The binder covered a surface made of strands and loops on an SMI1/KNR4 family protein from Corallococcus. The strands presented aromatic and small aliphatic side chains alongside charged ones, while the loops added further rings and polar groups. A helical minibinder of 86 residues met this surface mainly through its first two helices.

Target sequence: MTAKVFDEYGVWEPDVEAALRTLGPVLGIPFNAHYSDYLGGDYYRASYQGGEVAIRPNYLYFTKSWAAEEHREFSTLLFVSGIADPDGLRQLLQERCGSRVVWLKRVSVEKNRKSEVIFKLNGHSA

Starting binder: SDERRIRRLIALIFKVARQILGPLADLIAIAVEDAADRDHGGDPEEAVQDLFEAVAEAAKGLDAKSRRALRRLRRQIRRELRKLRQ

A model of the two together, with the target as the first chain:
Amino acid sequence: MTAKVFDEYGVWEPDVEAALRTLGPVLGIPFNAHYSDYLGGDYYRASYQGGEVAIRPNYLYFTKSWAAEEHREFSTLLFVSGIADPDGLRQLLQERCGSRVVWLKRVSVEKNRKSEVIFKLNGHSA
Amino acid sequence: SDERRIRRLIALIFKVARQILGPLADLIAIAVEDAADRDHGGDPEEAVQDLFEAVAEAAKGLDAKSRRALRRLRRQIRRELRKLRQ
Repeated sequence: MTAKVFDEYGVWEPDVEAALRTLGPVLGIPFNAHYSDYLGGDYYRASYQGGEVAIRPNYLYFTKSWAAEEHREFSTLLFVSGIADPDGLRQLLQERCGSRVVWLKRVSVEKNRKSEVIFKLNGHSA
Repeated sequence: SDERRIRRLIALIFKVARQILGPLADLIAIAVEDAADRDHGGDPEEAVQDLFEAVAEAAKGLDAKSRRALRRLRRQIRRELRKLRQ
């Protein structure tokens, strides 16, 4: 079973609507609106390179927790799940968005095995 | 209230799922919610059980510590759901 790569990016935009306006043109794909109590309320997701990208709030009001706990400074996150070329997307985001999009974490997951943290940007202490 | 108790159960399942499965837990939550949206008039107790079973299936074959955590969680869910019916 091939490992699936999960990337988390912080997006320096105040909300998912603003982040969509920044990221939509860069990715060039149709995002769809969704709502989830468990994922912070209104969010967007799209199919991309055989996987999924999602623009989500960092604060999860329903569970009173943060999706990226060590990076509470970001209001908005971009989650990238199981795409064919995660390094290529990271390069594209760096080239097109610069410091507005920050690579926070990469996890590799295989079915029936513990996840492995491949990369983690150091977070802020309280 | 029954609503508050359901919310706490879902939060607990999500917390445990993230600890065991990492980011895969979020994909499971999306899939369960998408299925529930297609099923008009979903029962909130059934939604709690469906979420737990999806997490347990995804965690099948993991280490003994994860299996013990899921067994404890299942027992707690059953206790809390029983209280809603009283």

All structures and changes in binding described here were computed predictions, and none was observed in an experiment. Each trial applied substitutions to the best design so far, called the reference. Substitutions always refer to the binder.

The first trial combined I10M, P23T and L27A. In helix 1, I10 had rested on the target's Y38; in helix 2, P23 had lain against target F6 and V107, and L27 against F6 and S81. The variant was predicted to bind far less avidly than the reference. No reliable bound arrangement emerged. Shrinking the leucine and replacing the proline with a polar residue may have stripped the cover from F6, although no single substitution could be blamed.

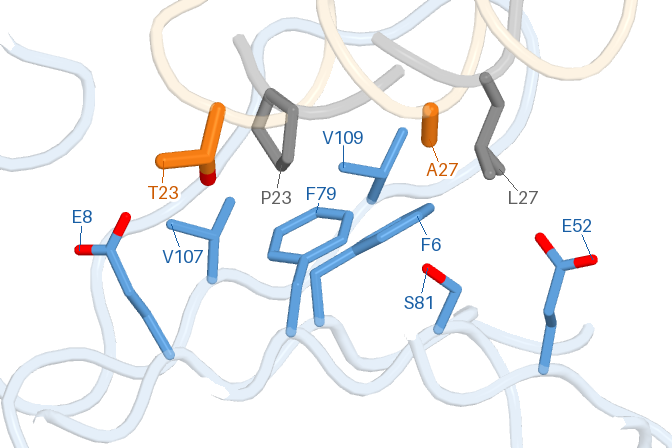
P23T and L27A near target F6, S81, V107 and V109, with old side chains gray, new ones orange and target residues blue. Throughout, dashed lines are the polar contacts of just the one model drawn; the discussion ignores those that don't recur across predictions.

The second trial brought together E33A, L62I and D63E. E33, in helix 2, had hydrogen-bonded to target S36 and leaned on Y38, while the loop residues L62 and D63 had met target R113 and grazed K114, respectively. With these changes, predicted binding was severely compromised, and the binder could not be placed with confidence. Alanine cannot supply glutamate's hydrogen bond, which made it a plausible suspect, but the loop changes might also have mattered.

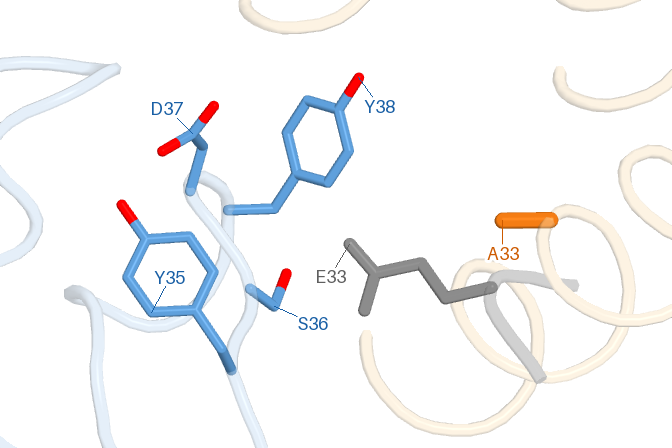
E33A beside target S36, D37 and Y38.

R18W, L27F and L62N came next. R18, in helix 1, had sat near the like charge of target R56; L27 had contacted target F6 and S81, and L62 target R113. Predicted affinity fell steeply, with no dependable model of the complex. Any benefit from removing the repulsion was perhaps outweighed by the bulk of the new rings or by the loss of leucine in the loop.

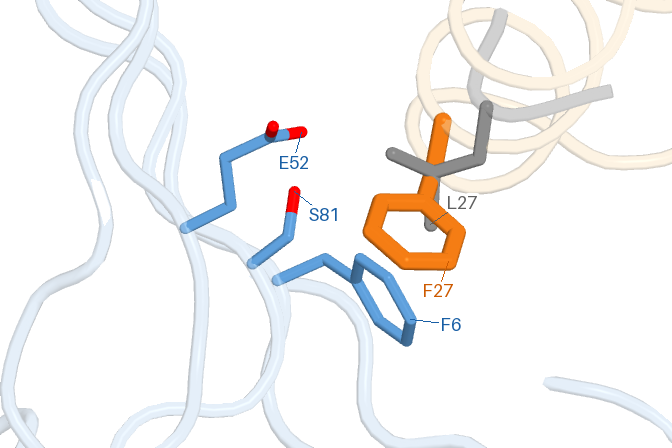
L27F among target F6, E52 and S81.

The fourth trial made only R7K, at a helix 1 position where arginine had lain against the target's F62. Judged against the reference, it conferred essentially no change in modelled binding. Lysine preserved the ring contact and added a salt bridge to target D37, but that pairing was evidently not enough for a net gain. The starting design remained the reference.

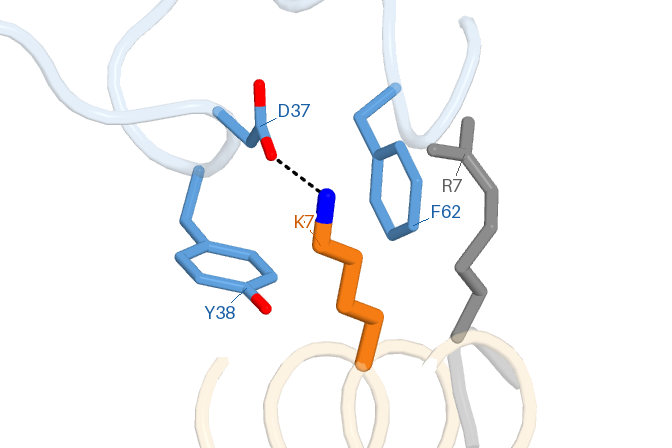
R7K with target D37, Y38 and F62.

R7K returned in the fifth trial, joined by D37K in helix 2 and A69E in helix 4. Unlike R7 with its contact to target F62, the binder's own D37 and A69 had no regular partner on the target. The combination was expected to improve binding, and it became the reference. K7 paired with target D37 and touched Y38 and F62, K37 hydrogen-bonded to the backbone of target Y35, and E69 stayed clear of the interface. Since R7K alone had been neutral, its companions probably contributed. Removing a binder acid near a loop carrying the target's own D37 was one possible reason.

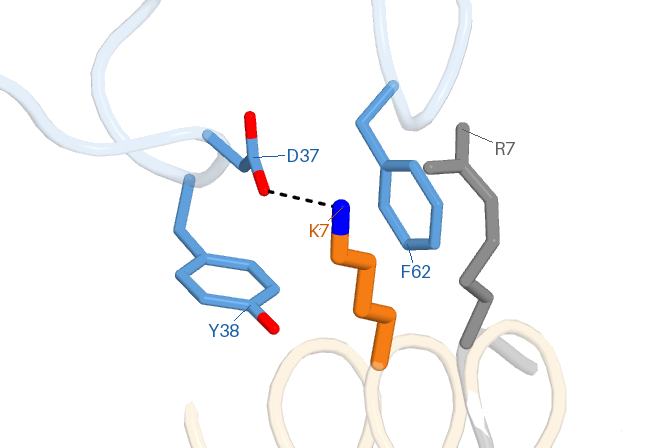
R7K, as modelled in the fifth trial, beside target D37, Y38 and F62.

The sixth trial paired A11Q with L27Y. A11, in helix 1, had fitted against target F62, and L27 still lay on F6 and S81. The computed outcome was strongly negative for binding, and no trustworthy complex was obtained. Both substitutions put larger, more polar groups at existing contacts, so either could have crowded the interface. Alanine, phenylalanine and tyrosine at position 27 had now all appeared in much poorer designs, suggesting a leucine-sized space, though each had come with other changes.

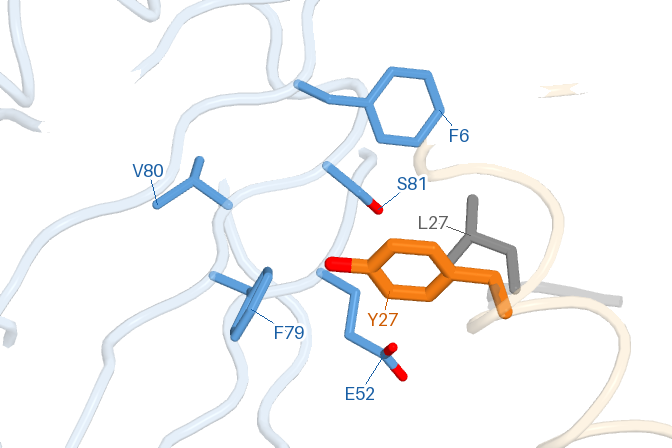
L27Y near target F6, E52, F79 and S81.

K7I then replaced the lysine that had bridged to target D37 and lain across Y38 and F62. This binder was predicted to hold the target less avidly than the reference. Isoleucine kept only F62. Elsewhere, binder I10 gained a contact with target F62, A11 moved from F62 to T63, and L24 reached V109, while I30 and D34 both lost target R45. A short, branched, uncharged residue apparently could not stand in for a long basic one, and the cost seemed to spread to helix 2.

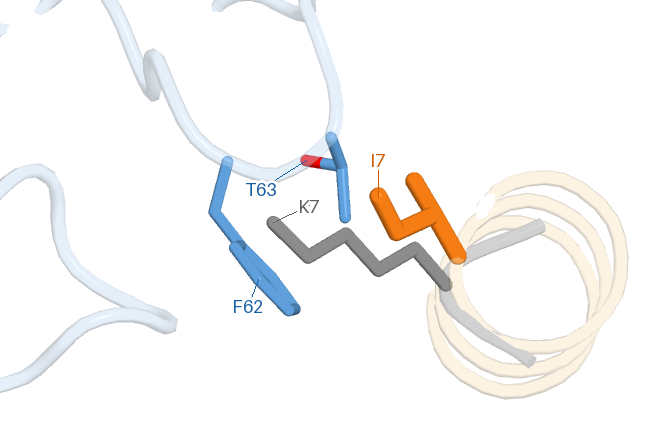
K7I by target F62 and T63, with the old binder superimposed on the new pose.

In the eighth trial, R4Y accompanied K7R. R4, in helix 1, had only brushed target F62, whereas K7 engaged D37, Y38 and F62. With both in place, predicted binding was practically untouched, and the reference stood. Y4 settled against F62, and R7 kept the salt bridge and the F62 contact but not Y38. Small gains and losses may have cancelled, or neither change mattered much.

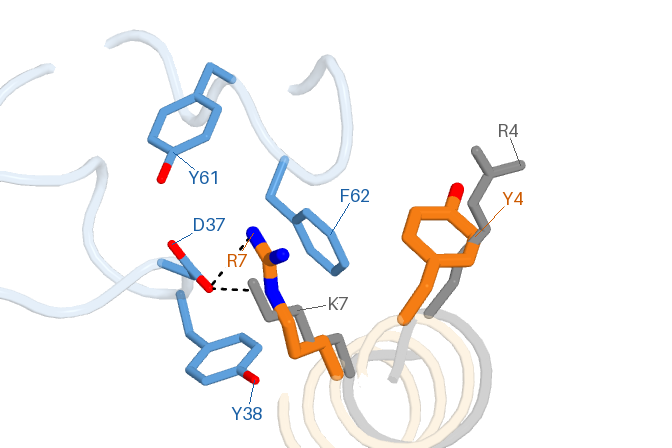
K7R and R4Y around target D37, Y38, Y61 and F62.

E33G and D34P altered neighbouring residues in helix 2, where E33 had hydrogen-bonded to target S36 and D34 had formed a salt bridge with target R45. Predicted affinity dropped sharply, and the binder's position became uncertain. Glycine makes a helix less stable, and proline lacks the amide hydrogen needed for helical bonding. The pair therefore probably disturbed the backbone as well as removing two polar anchors.

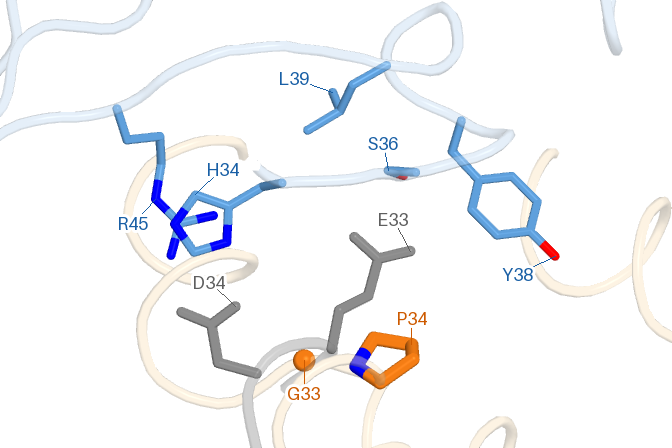
E33G and D34P near target H34, S36, Y38 and R45, with the variant superimposed on the earlier design's pose.

The tenth trial joined R18K with A35R. R18 had remained close to the positive charge of target R56, and A35, in helix 2, had made no lasting contact with the target. Relative to the reference, the pair conferred improved binding in the prediction, and both were carried forward. Neither new side chain held a persistent contact. Lysine, though still positive, was no longer close to R56, so eased repulsion was a reasonable inference, but an indirect effect of A35R could not be excluded.

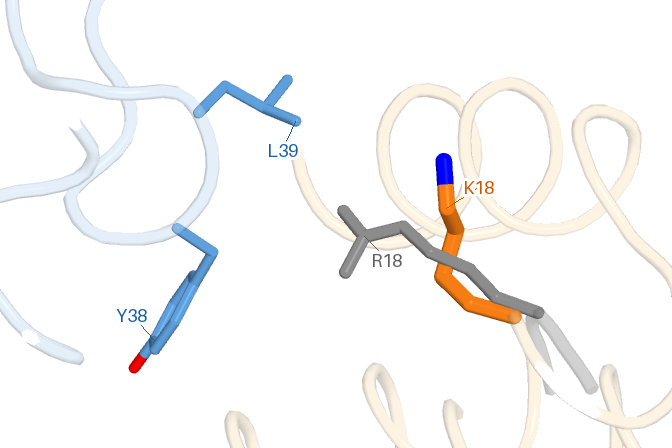
R18K with target Y38 and L39.

A29L followed, changing a helix 2 alanine that had no consistent contact with the target. It was expected to improve binding greatly, and the variant became the reference. Leucine reached target Y38 and L39, and binder E33 regained its contact with Y38. The larger side chain probably filled space that alanine had left open, burying nonpolar surface while suiting the helix. Because it was made alone, the gain could be assigned to this substitution.

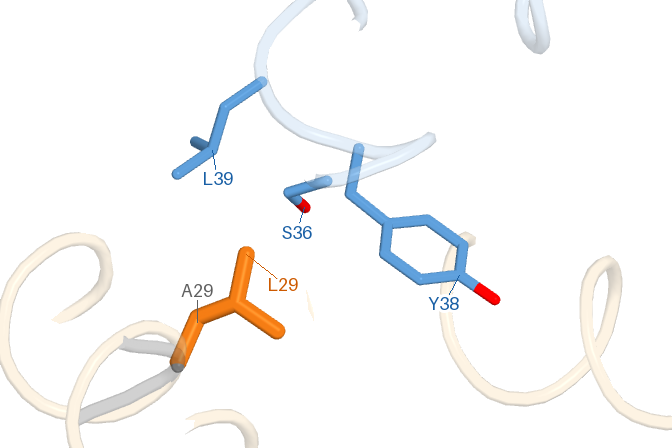
A29L next to target S36, Y38 and L39.

The twelfth trial made R8K in helix 1, where arginine had rested on target F62. The computed result was flat for binding, and the substitution was not kept. Lysine lay against the same ring. Both residues have a long hydrocarbon stem, which presumably mattered more here than the form of the charged tip.

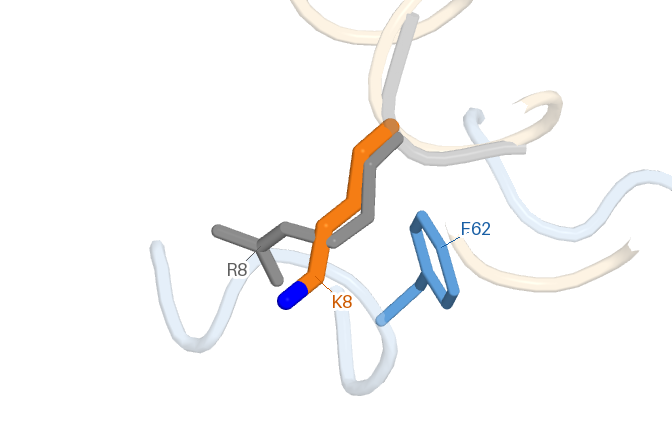
R8K beside target F62.

K7R, D26N and E33M were then tried together. K7 had contacted target D37, Y38 and F62; D26, in helix 2, had formed a salt bridge with target R56; and E33 had engaged target S36 and Y38. The variant was predicted to bind much less avidly than the reference, and it sat differently on the target. R7 left D37, hydrogen-bonded to the backbone of F62 and touched T63 and the like-charged K64. N26 lay on target F79, and M33 on Y38 and L39. Binder I6 and I10 gained contacts around F62, but A11 lost that ring, and both A11 and F14 lost Y38. As arginine at position 7 had been tolerated earlier, removal of the two acids was the likelier cause, perhaps freeing the binder to slide.

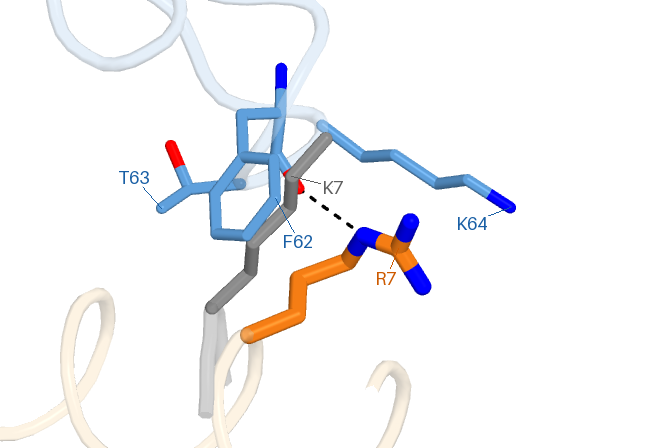
K7R by target F62, T63 and K64, with the old binder superimposed on the new pose.

The fourteenth trial, K37S, shortened the lysine that had hydrogen-bonded to the backbone of target Y35. Binding, as modelled, was more or less unaffected, and the reference was retained. Serine found no stable partner, and binder E33 slipped off target Y38. Both lost contacts thus appeared dispensable. If position 37 had helped in the fifth trial, losing aspartate probably counted for more than gaining lysine.

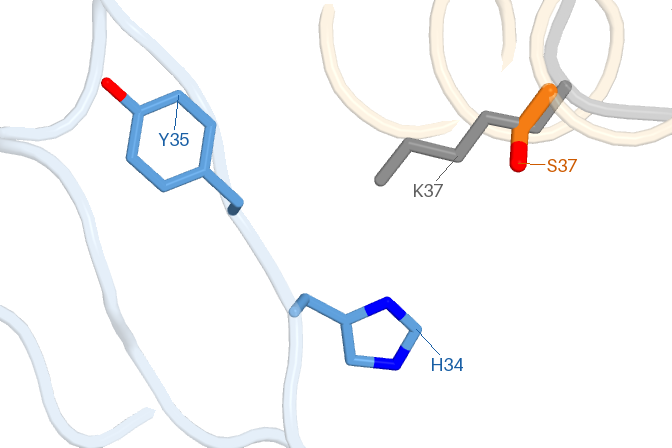
K37S near target H34 and Y35.

K37S was also combined with L24E. Besides the bond from K37 to target Y35, this involved a helix 2 leucine that had only skimmed target F6. Predicted affinity stayed about the same, and neither change was adopted. E24 formed a salt bridge with target K4 and lay against F6 and V109, while S37 again had no partner and E33 again lost Y38. The new ion pair may merely have repaid the cost of drawing its charges out of water.

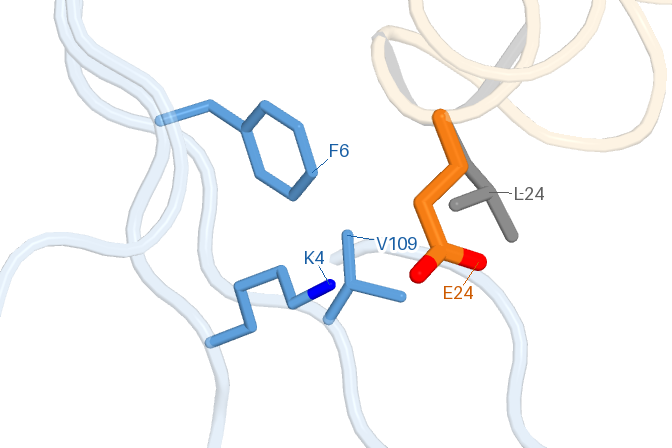
L24E with target K4, F6 and V109.

The sixteenth trial made K7T, R8Y and D63P. K7 had paired with target D37 and touched Y38 and F62, R8 had lain on F62, and D63 in the loop had no lasting target contact. Set against the reference, the trio conferred diminished binding in the model. T7 kept both rings but lost the salt bridge, and neither Y8 nor P63 engaged the target. Binder A11 also lost F62, and E33 lost Y38. The result echoed K7I, again implicating a short, branched residue at position 7, although the other substitutions may have shared the cost.

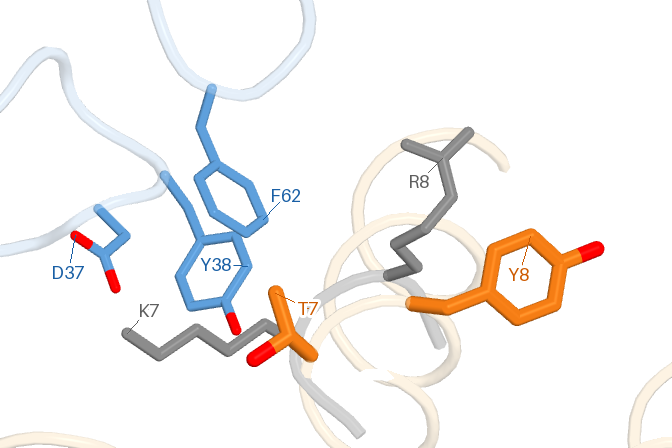
K7T and R8Y near target D37, Y38 and F62.

The best design overall was therefore the reference from the eleventh trial, carrying R7K, R18K, A29L, A35R, D37K and A69E. It was predicted to bind far better than the starting design, and its interface was modelled with confidence.

Final binder: SDERRIKRLIALIFKVAKQILGPLADLILIAVEDRAKRDHGGDPEEAVQDLFEAVAEAAKGLDAKSRRELRRLRRQIRRELRKLRQ

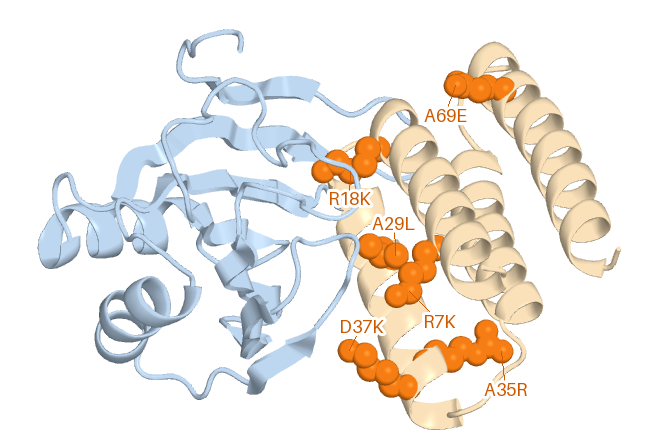
The final complex, with the target pale blue, the binder pale orange and side chains that differ from the start shown as orange spheres.

The predictions favored a binder that enclosed the target's Y38 and L39 with nonpolar side chains, drawn from I10, A11, F14, I30 and, with the clearest evidence, L29. Position 7 was best long and basic, able to lie on target F62 and reach D37, with arginine or lysine beside it at position 8. On the strands, P23 and L27 covered target F6, and three binder acids appeared worth preserving: D26 for target R56, E33 for S36 and D34 for R45. Support for these five residues, and for L62 against target R113, came only from combined substitutions.

Positions 4, 24 and 37 tolerated change, and extra contacts did not by themselves raise predicted affinity. The models argued against short, branched residues at position 7 and, less directly, against enlarging A11, resizing L27, crowding target R56 with positive charge, neutralizing the anchoring acids, or placing glycine and proline in the middle of helix 2.